# Nanobody replacements against an ACT domain-containing protein

The target was an amino acid-binding ACT domain-containing protein from Pseudomonadota.

Target sequence: MYDLQFHLMNRPGTLAELGEAMGRAGVPFEGGGVFSNGDQAIAHFLFLDGEAAARAAAEAGIPVIAIRNPLIRRLKQGTPGQLGAISRALAEAGVNVLVQYSDHRNRLVLICDQEDVARRVTEEWSVGDDLPIEAQ

Starting nanobody binder, numbered sequentially along the chain: EVQLVESGGGLVQPGGSLTLSCAASGSISSAFLMAWYRQAPGKKRELVAGIFNSGRTAYADSVKGRFTISRDNAKNSVYLQMNSLRAEDTAVYYCAVIEVSNSLPGHWGQGTLVTVSS

Predicted complex (target, then binder):
Amino acid sequence: MYDLQFHLMNRPGTLAELGEAMGRAGVPFEGGGVFSNGDQAIAHFLFLDGEAAARAAAEAGIPVIAIRNPLIRRLKQGTPGQLGAISRALAEAGVNVLVQYSDHRNRLVLICDQEDVARRVTEEWSVGDDLPIEAQ
Amino acid sequence: EVQLVESGGGLVQPGGSLTLSCAASGSISSAFLMAWYRQAPGKKRELVAGIFNSGRTAYADSVKGRFTISRDNAKNSVYLQMNSLRAEDTAVYYCAVIEVSNSLPGHWGQGTLVTVSS
């Protein structure tokens, strides 16, 4: 699993251009989000095939800013406060969360500044067949 | 940290050719994407050409058939061959090396100016 970071102009149509580029290439989105910040929108989207996604963006002239192997976890169903609990565990370990969203399989997707520490302190929320950065 | 230095920019007539070079201070053999971007005055930076670790390439529609990206891992270098240049190719060209990284953005050069003018 790869997280790709895109910078979009904060105006109508720019997300549609990205989505159309992925659609033309047959590249499915597995999760992500777009957040405006002034004249820009910062987009993070999850892909199984990071190269195919980056190639589709390149052919559409859309810059890929960064690519990461995110940490994937699963919050316990039926137990409120789990996002607070996992975020507290990260904070107590001195880990900063840079990006957080959910994927299409109800998993928590995290990008942190200290990935090895983040992985260790969140093991309680492991998905069993955790997809480590190198195991894609 | 890898540092990137672009060279080969300059003034060229329409229909002319240029080769841009990008020298990296360290190994680029495991980079996910090595790419050339460009930014014309008053415009956003756009991707021109990319070469992936797989060896596959991608080009913006505006340069397909005219530009060719290549790499030389032994020299830690990336090249852009630009043929059949047009006035709209006038821009500052930036080299980028993007690695799969959990904390750092990609590495970018300072740019080299290409001016296509009669």

All structures and outcomes here were computed predictions, and none was measured in a laboratory.

## A58D

Binder A58, in CDR2, lay in marginal contact with target R55, A58 and E59. The A58D replacement was predicted to compromise affinity severely, and the starting design remained the baseline.

The mutant could not be placed reliably on the target. Aspartate may have been too large for this spot against the target helix, or its charge may have been repelled by target E59.

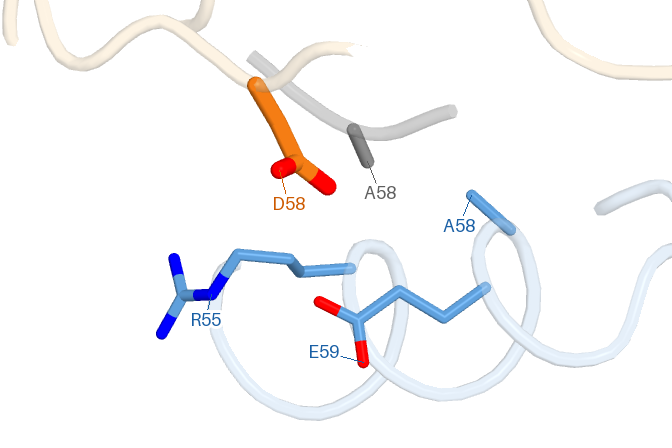
A58D beside target R55, A58 and E59, with the old side chain in gray, the new one in orange and target residues in blue. The close-ups each come from a single predicted structure, whose polar contacts are dashed; the text follows the consensus of the predictions, so the two can differ.

## S101G

Binder S101, in CDR3, formed a backbone-to-backbone hydrogen bond with target I67. The predicted binding outlook for S101G was strongly negative, and serine was retained.

No dependable pose emerged. Glycine can form the same backbone bond, so the likelier cause was added flexibility in a segment that had to align with the target strand.

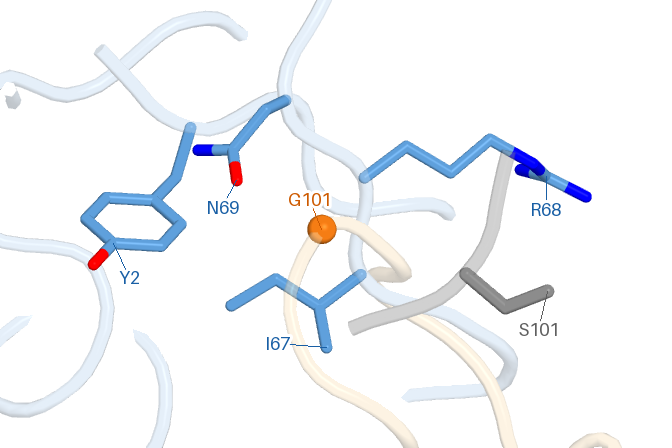
S101G laid onto the earlier design's pose, with target Y2, I67, R68 and N69.

## E99Y

Binder E99, in CDR3, only grazed target I67. With E99Y in place, the binder was predicted to bind better, and this mutant became the baseline.

Tyrosine likewise only grazed I67, while binder N102 stopped packing against target E115. These contacts did not explain the gain, which may have come from removing a charge or altering the loop's shape.

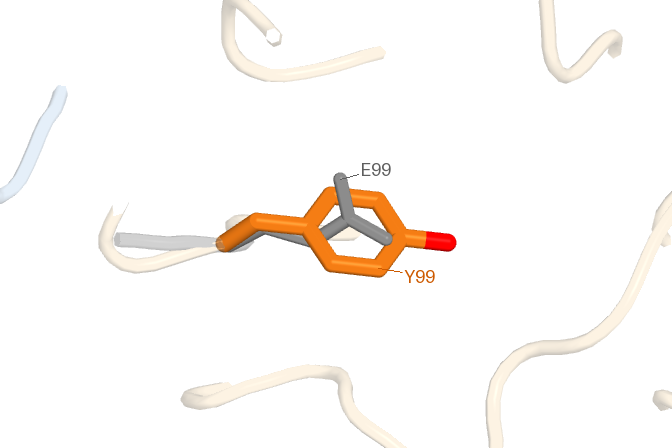
E99Y, with no target residue close enough to be drawn.

## F52L

Binder F52, in CDR2, rested against target helix residues E51, A54 and R55. Upon F52L, the complex was predicted to form about as readily as before, and the baseline kept phenylalanine.

Leucine reached the same residues, suggesting that an aromatic ring was unnecessary. Elsewhere, binder F32 traded target A54 for Y2, binder I98 gained target I67, and binder G106 formed a backbone hydrogen bond with target I65. Binder R56 no longer packed against target R55.

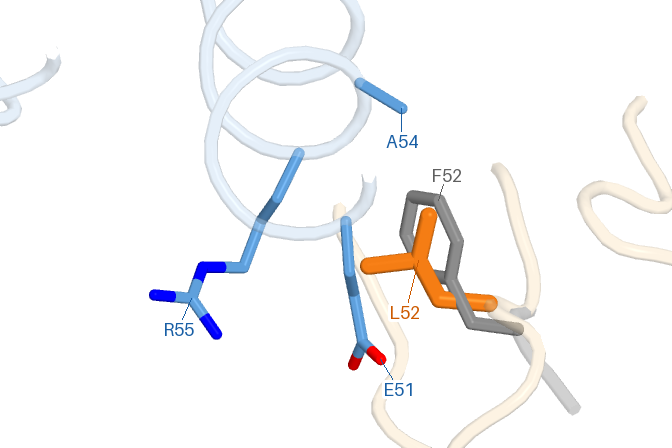
F52L with target E51, A54 and R55.

## R56Y and I98Y

Binder R56, in CDR2, lay against the like-charged target R55, and binder I98, in CDR3, contacted target A66. The mutant carrying R56Y and I98Y underperformed the baseline in predicted binding and was discarded.

Y56 still met target R55, while Y98 spread along target V64 through I67 and hydrogen-bonded to the V64 backbone. Binder N102 regained packing with target E115, but binder F32 lost target A54, and binder L47 lost its backbone bond to target G61. A bulky ring may have shifted the binder, although neither replacement could be blamed individually.

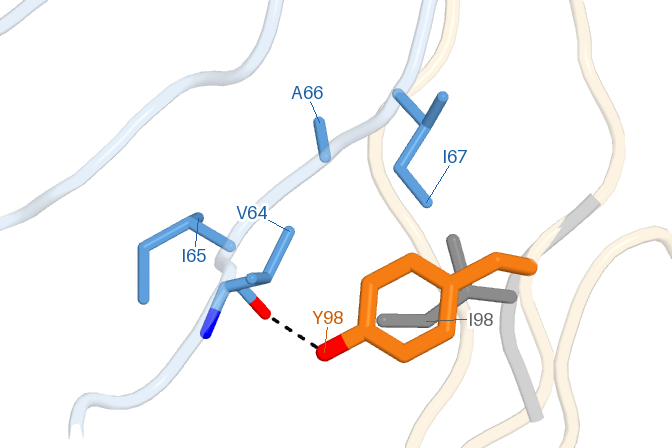
I98Y with target V64, I65, A66 and I67.

## A58P and Y99N

Binder A58 sat against target R55, and binder Y99 brushed target I67. Together, A58P and Y99N were predicted to compromise affinity severely, so neither was kept.

The binder's position on the target became uncertain. Proline may have distorted the CDR2 backbone, and asparagine may have forfeited the benefit of tyrosine, but the two effects could not be separated.

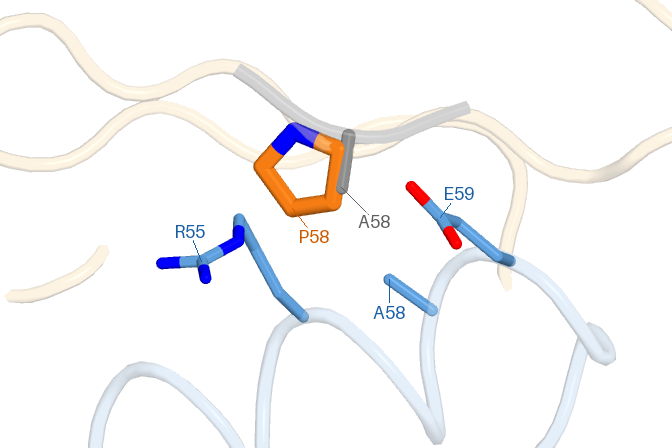
A58P laid onto the earlier design's pose, with target R55, A58 and E59.

## S103T and L104E

Binder S103 and L104, in CDR3, had no consistent contact with the target. The predicted binding outlook for S103T with L104E was positive, and both entered the baseline.

T103 packed against target D113, whereas E104 found no stable partner. Binder N102 gained hydrogen bonds with target R68 and the C112 backbone, and binder I98 reached target V64. The pair may have settled the loop into a better-fitting shape, with glutamate suiting an exposed position better than leucine.

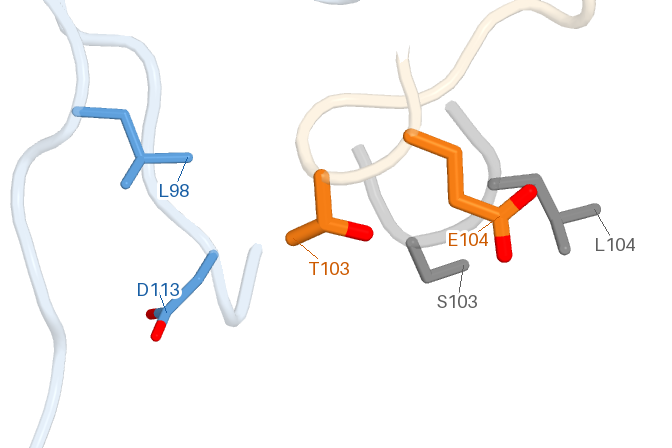
S103T and L104E with target L98 and D113, the old binder laid onto the new pose.

## N102E and T103E

Binder N102 hydrogen-bonded with target R68, N69, C112 and E115 and packed against I111 and E115, while binder T103 contacted target D113. With N102E and T103E in place, the binder was expected to bind worse, and the baseline stood.

E102 lost those hydrogen bonds and lay against the like-charged E115, and E103 stayed against D113. Binder I98 lost target V64 and binder V100 lost target I67, although binder K44 gained target M9. The added carboxylates were probably a poor match for this acidic patch.

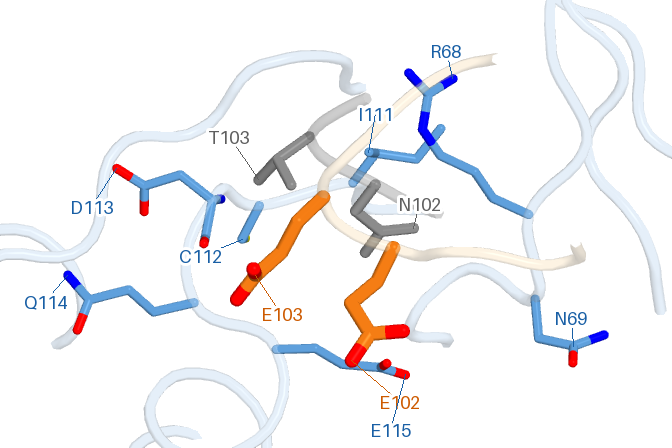
N102E and T103E with target R68, N69 and I111 through E115.

## F52L with T103 and E104 present

Binder F52 still contacted target E51, A54 and R55. Upon F52L in this background, the modelled complex formed more readily, and leucine was carried forward.

L52 packed against only E51 and R55. Binder F32 gained target Y2, binder L47 packed against target G61, and the backbone of binder S54 hydrogen-bonded to target E51. The smaller side chain may have let its neighbors settle closer. Because the same replacement had been neutral earlier, its benefit appeared to depend on the altered CDR3.

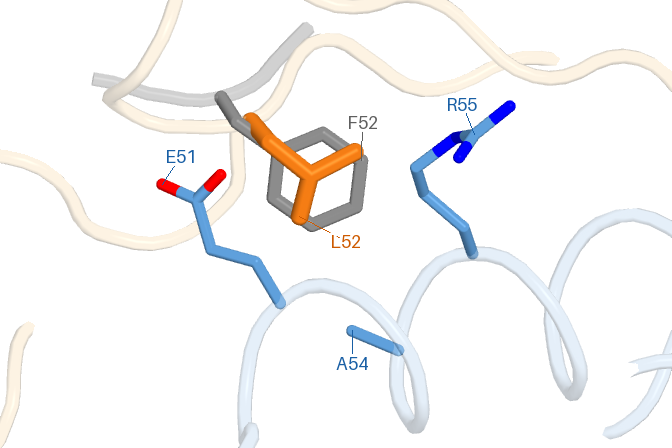
F52L beside target E51, A54 and R55.

## E104L

Binder E104 lay at the edge of contact with target A66 and R68. The E104L reversion underperformed the baseline in predicted binding, so glutamate stayed.

Leucine only skimmed A66. Binder L52 gained target A54, but binder R56 and V100 lost packing with target R55 and Y2, respectively, and binder N102 lost its bond to the target C112 backbone. This mutant isolated a contribution from E104, perhaps through loop shape or a loose attraction to target R68.

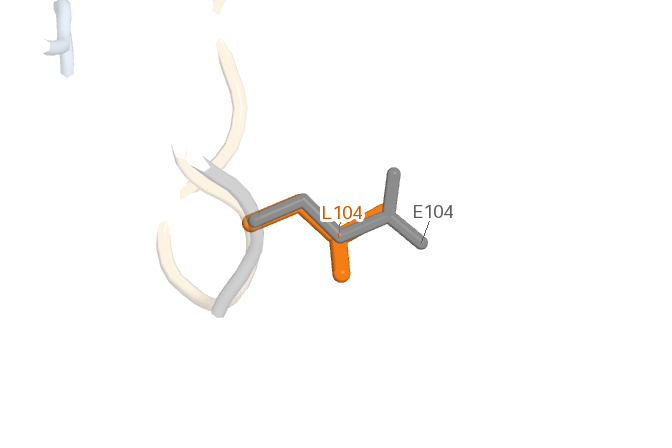
E104L, with no target residue near enough to be shown.

## V100M and T103Y

In CDR3, binder V100 contacted target Y2, I67 and R68, and binder T103 contacted target D113. The V100M and T103Y replacements sharply compromised predicted affinity and were dropped.

Both new side chains kept the old partners, and M100 added target N69. However, binder N102 lost its packing with target I111 and its bond to the C112 backbone. Extra bulk on one or both sides may have pulled N102 out of position.

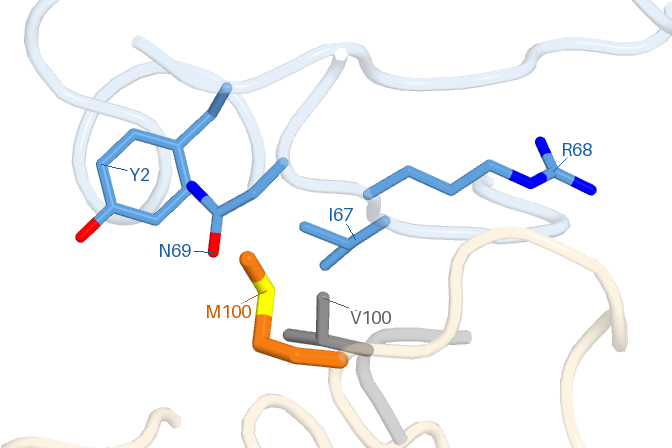
V100M with target Y2, I67, R68 and N69.

## L52E

Binder L52 rested on target E51 and R55. The computed binding outlook for L52E was strongly negative, and leucine was retained.

The mutant had no well-defined pose. Phenylalanine and leucine had both offered a nonpolar surface to the helix. Glutamate probably weakened that packing and brought a like charge near target E51, which the neighboring R55 apparently could not offset.

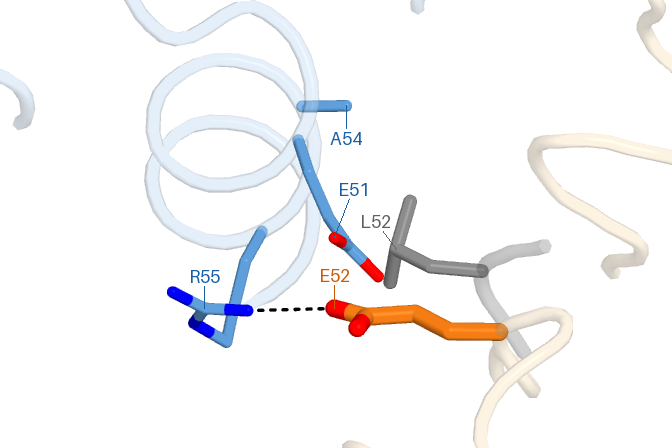
L52E with target E51, A54 and R55.

## R56N

Binder R56 packed against target R55 despite their shared positive charge. With R56N in place, the binder was predicted to bind about the same, and the baseline was unchanged.

Asparagine scarcely reached R55. Relief of repulsion may have balanced the lost packing, or the position may simply have contributed little.

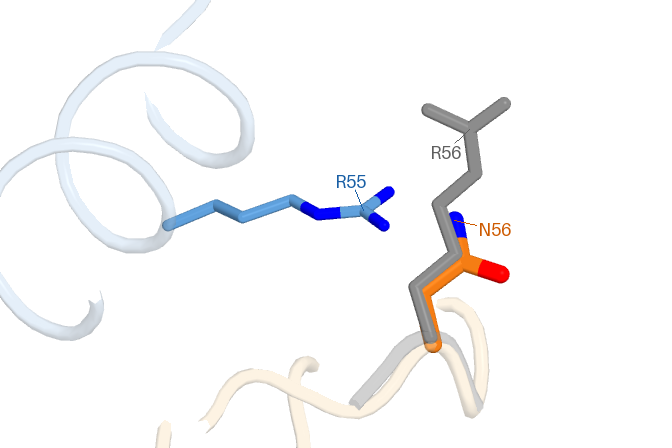
R56N with target R55.

## N53K and P105L

Binder N53, in CDR2, hydrogen-bonded through its backbone to target E51, and binder P105, in CDR3, lightly touched target I65 and A66. Upon N53K and P105L, the complex was predicted to form more readily, and both joined the baseline.

K53 only brushed E51, and L105 made glancing contact with target Q5, I65, A66 and R68. The backbone of binder E104 gained a hydrogen bond to target R68, while binder V100 lost target I67 and R68. Lysine may have complemented the charge of E51, or removing proline may have freed the loop to adjust. Neither replacement was tested alone.

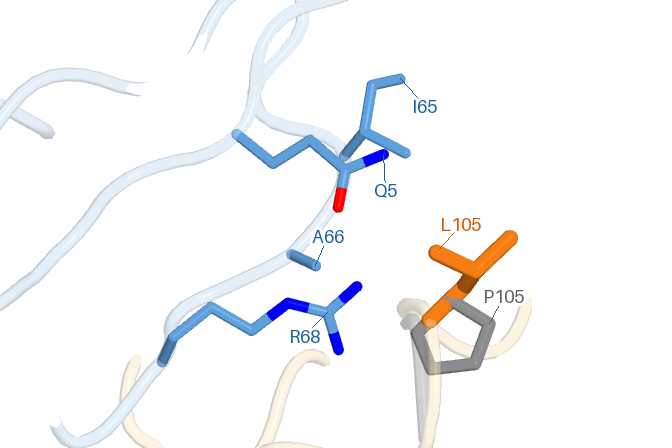
P105L with target Q5, I65, A66 and R68.

## A58Q and N102M

Binder A58 contacted target R55. Binder N102 hydrogen-bonded with target R68, N69 and C112 and packed against N69, I111 and E115. The mutant carrying A58Q and N102M fell far below the baseline in predicted binding and was discarded.

Q58 still met R55. M102 kept its backbone bond to R68 and packed against target P70, I111, C112 and E115, but lost the bonds to the N69 and C112 backbones. Binder L33 lost target V64, binder L47 lost packing with target G61, and binder V100 traded target Y2 for R68. Loss of the asparagine amide, crowding at binder position 58, or both could have been responsible.

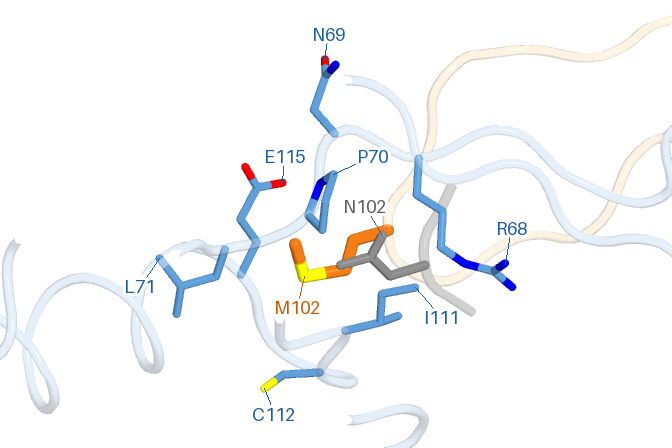
N102M with target R68 through L71, I111, C112 and E115.

## G106A

Binder G106, in CDR3, shared a backbone hydrogen bond with target I65. The G106A replacement was predicted to compromise affinity, and glycine was kept.

That bond survived and binder V100 regained target I67, but binder L33 lost target V64 and binder S101 lost its backbone bond to target R68. The added methyl group may have restricted a loop conformation that glycine allowed.

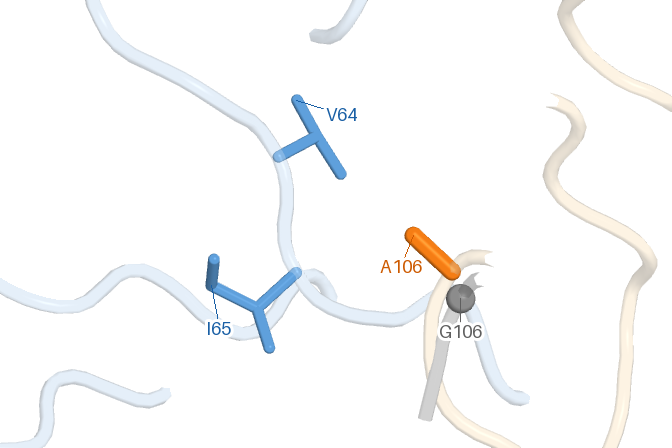
G106A with target V64 and I65.

## The final design and the target's preferences

The best design carried F52L, N53K, E99Y, S103T, L104E and P105L. Its predicted binding was far better than that of the starting design, and its interface was modelled with confidence.

Final sequence: EVQLVESGGGLVQPGGSLTLSCAASGSISSAFLMAWYRQAPGKKRELVAGILKSGRTAYADSVKGRFTISRDNAKNSVYLQMNSLRAEDTAVYYCAVIYVSNTELGHWGQGTLVTVSS

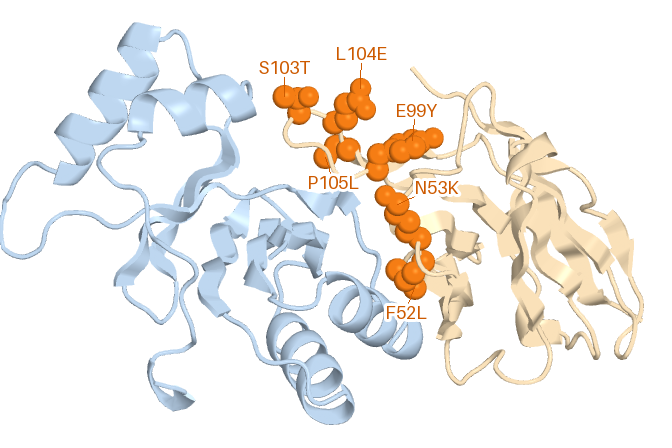
The whole final complex, with the target in pale blue, the binder in pale orange and side chains that differ from the start as orange spheres.

The predictions favored a CDR3 that followed the target strand from I65 to R68, held by backbone hydrogen bonds from binder S101, E104 and G106. Nonpolar and aromatic side chains at binder F32, L33, Y37, L47, I98, V100 and W108 packed on and around that strand. Asparagine at binder 102 supplied an amide that bonded to the target backbone at N69 and C112. Against the target helix, the predictions favored a hydrophobic residue at binder 52, ultimately leucine, and a small alanine at 58, while 56 accepted arginine or asparagine. At the binder's margins, they favored Y99, E104 alongside T103, and the K53 and L105 pair.

The predictions argued against acidic residues at binder 52 or 58, glycine at 101, leucine at 104 and alanine at 106. Paired replacements also counted against glutamates at 102 and 103 and larger side chains at 98, 100 or 103. Overall, they favored preserving the CDR3 hydrogen bonds and the surrounding packing over adding contacts with bulkier side chains.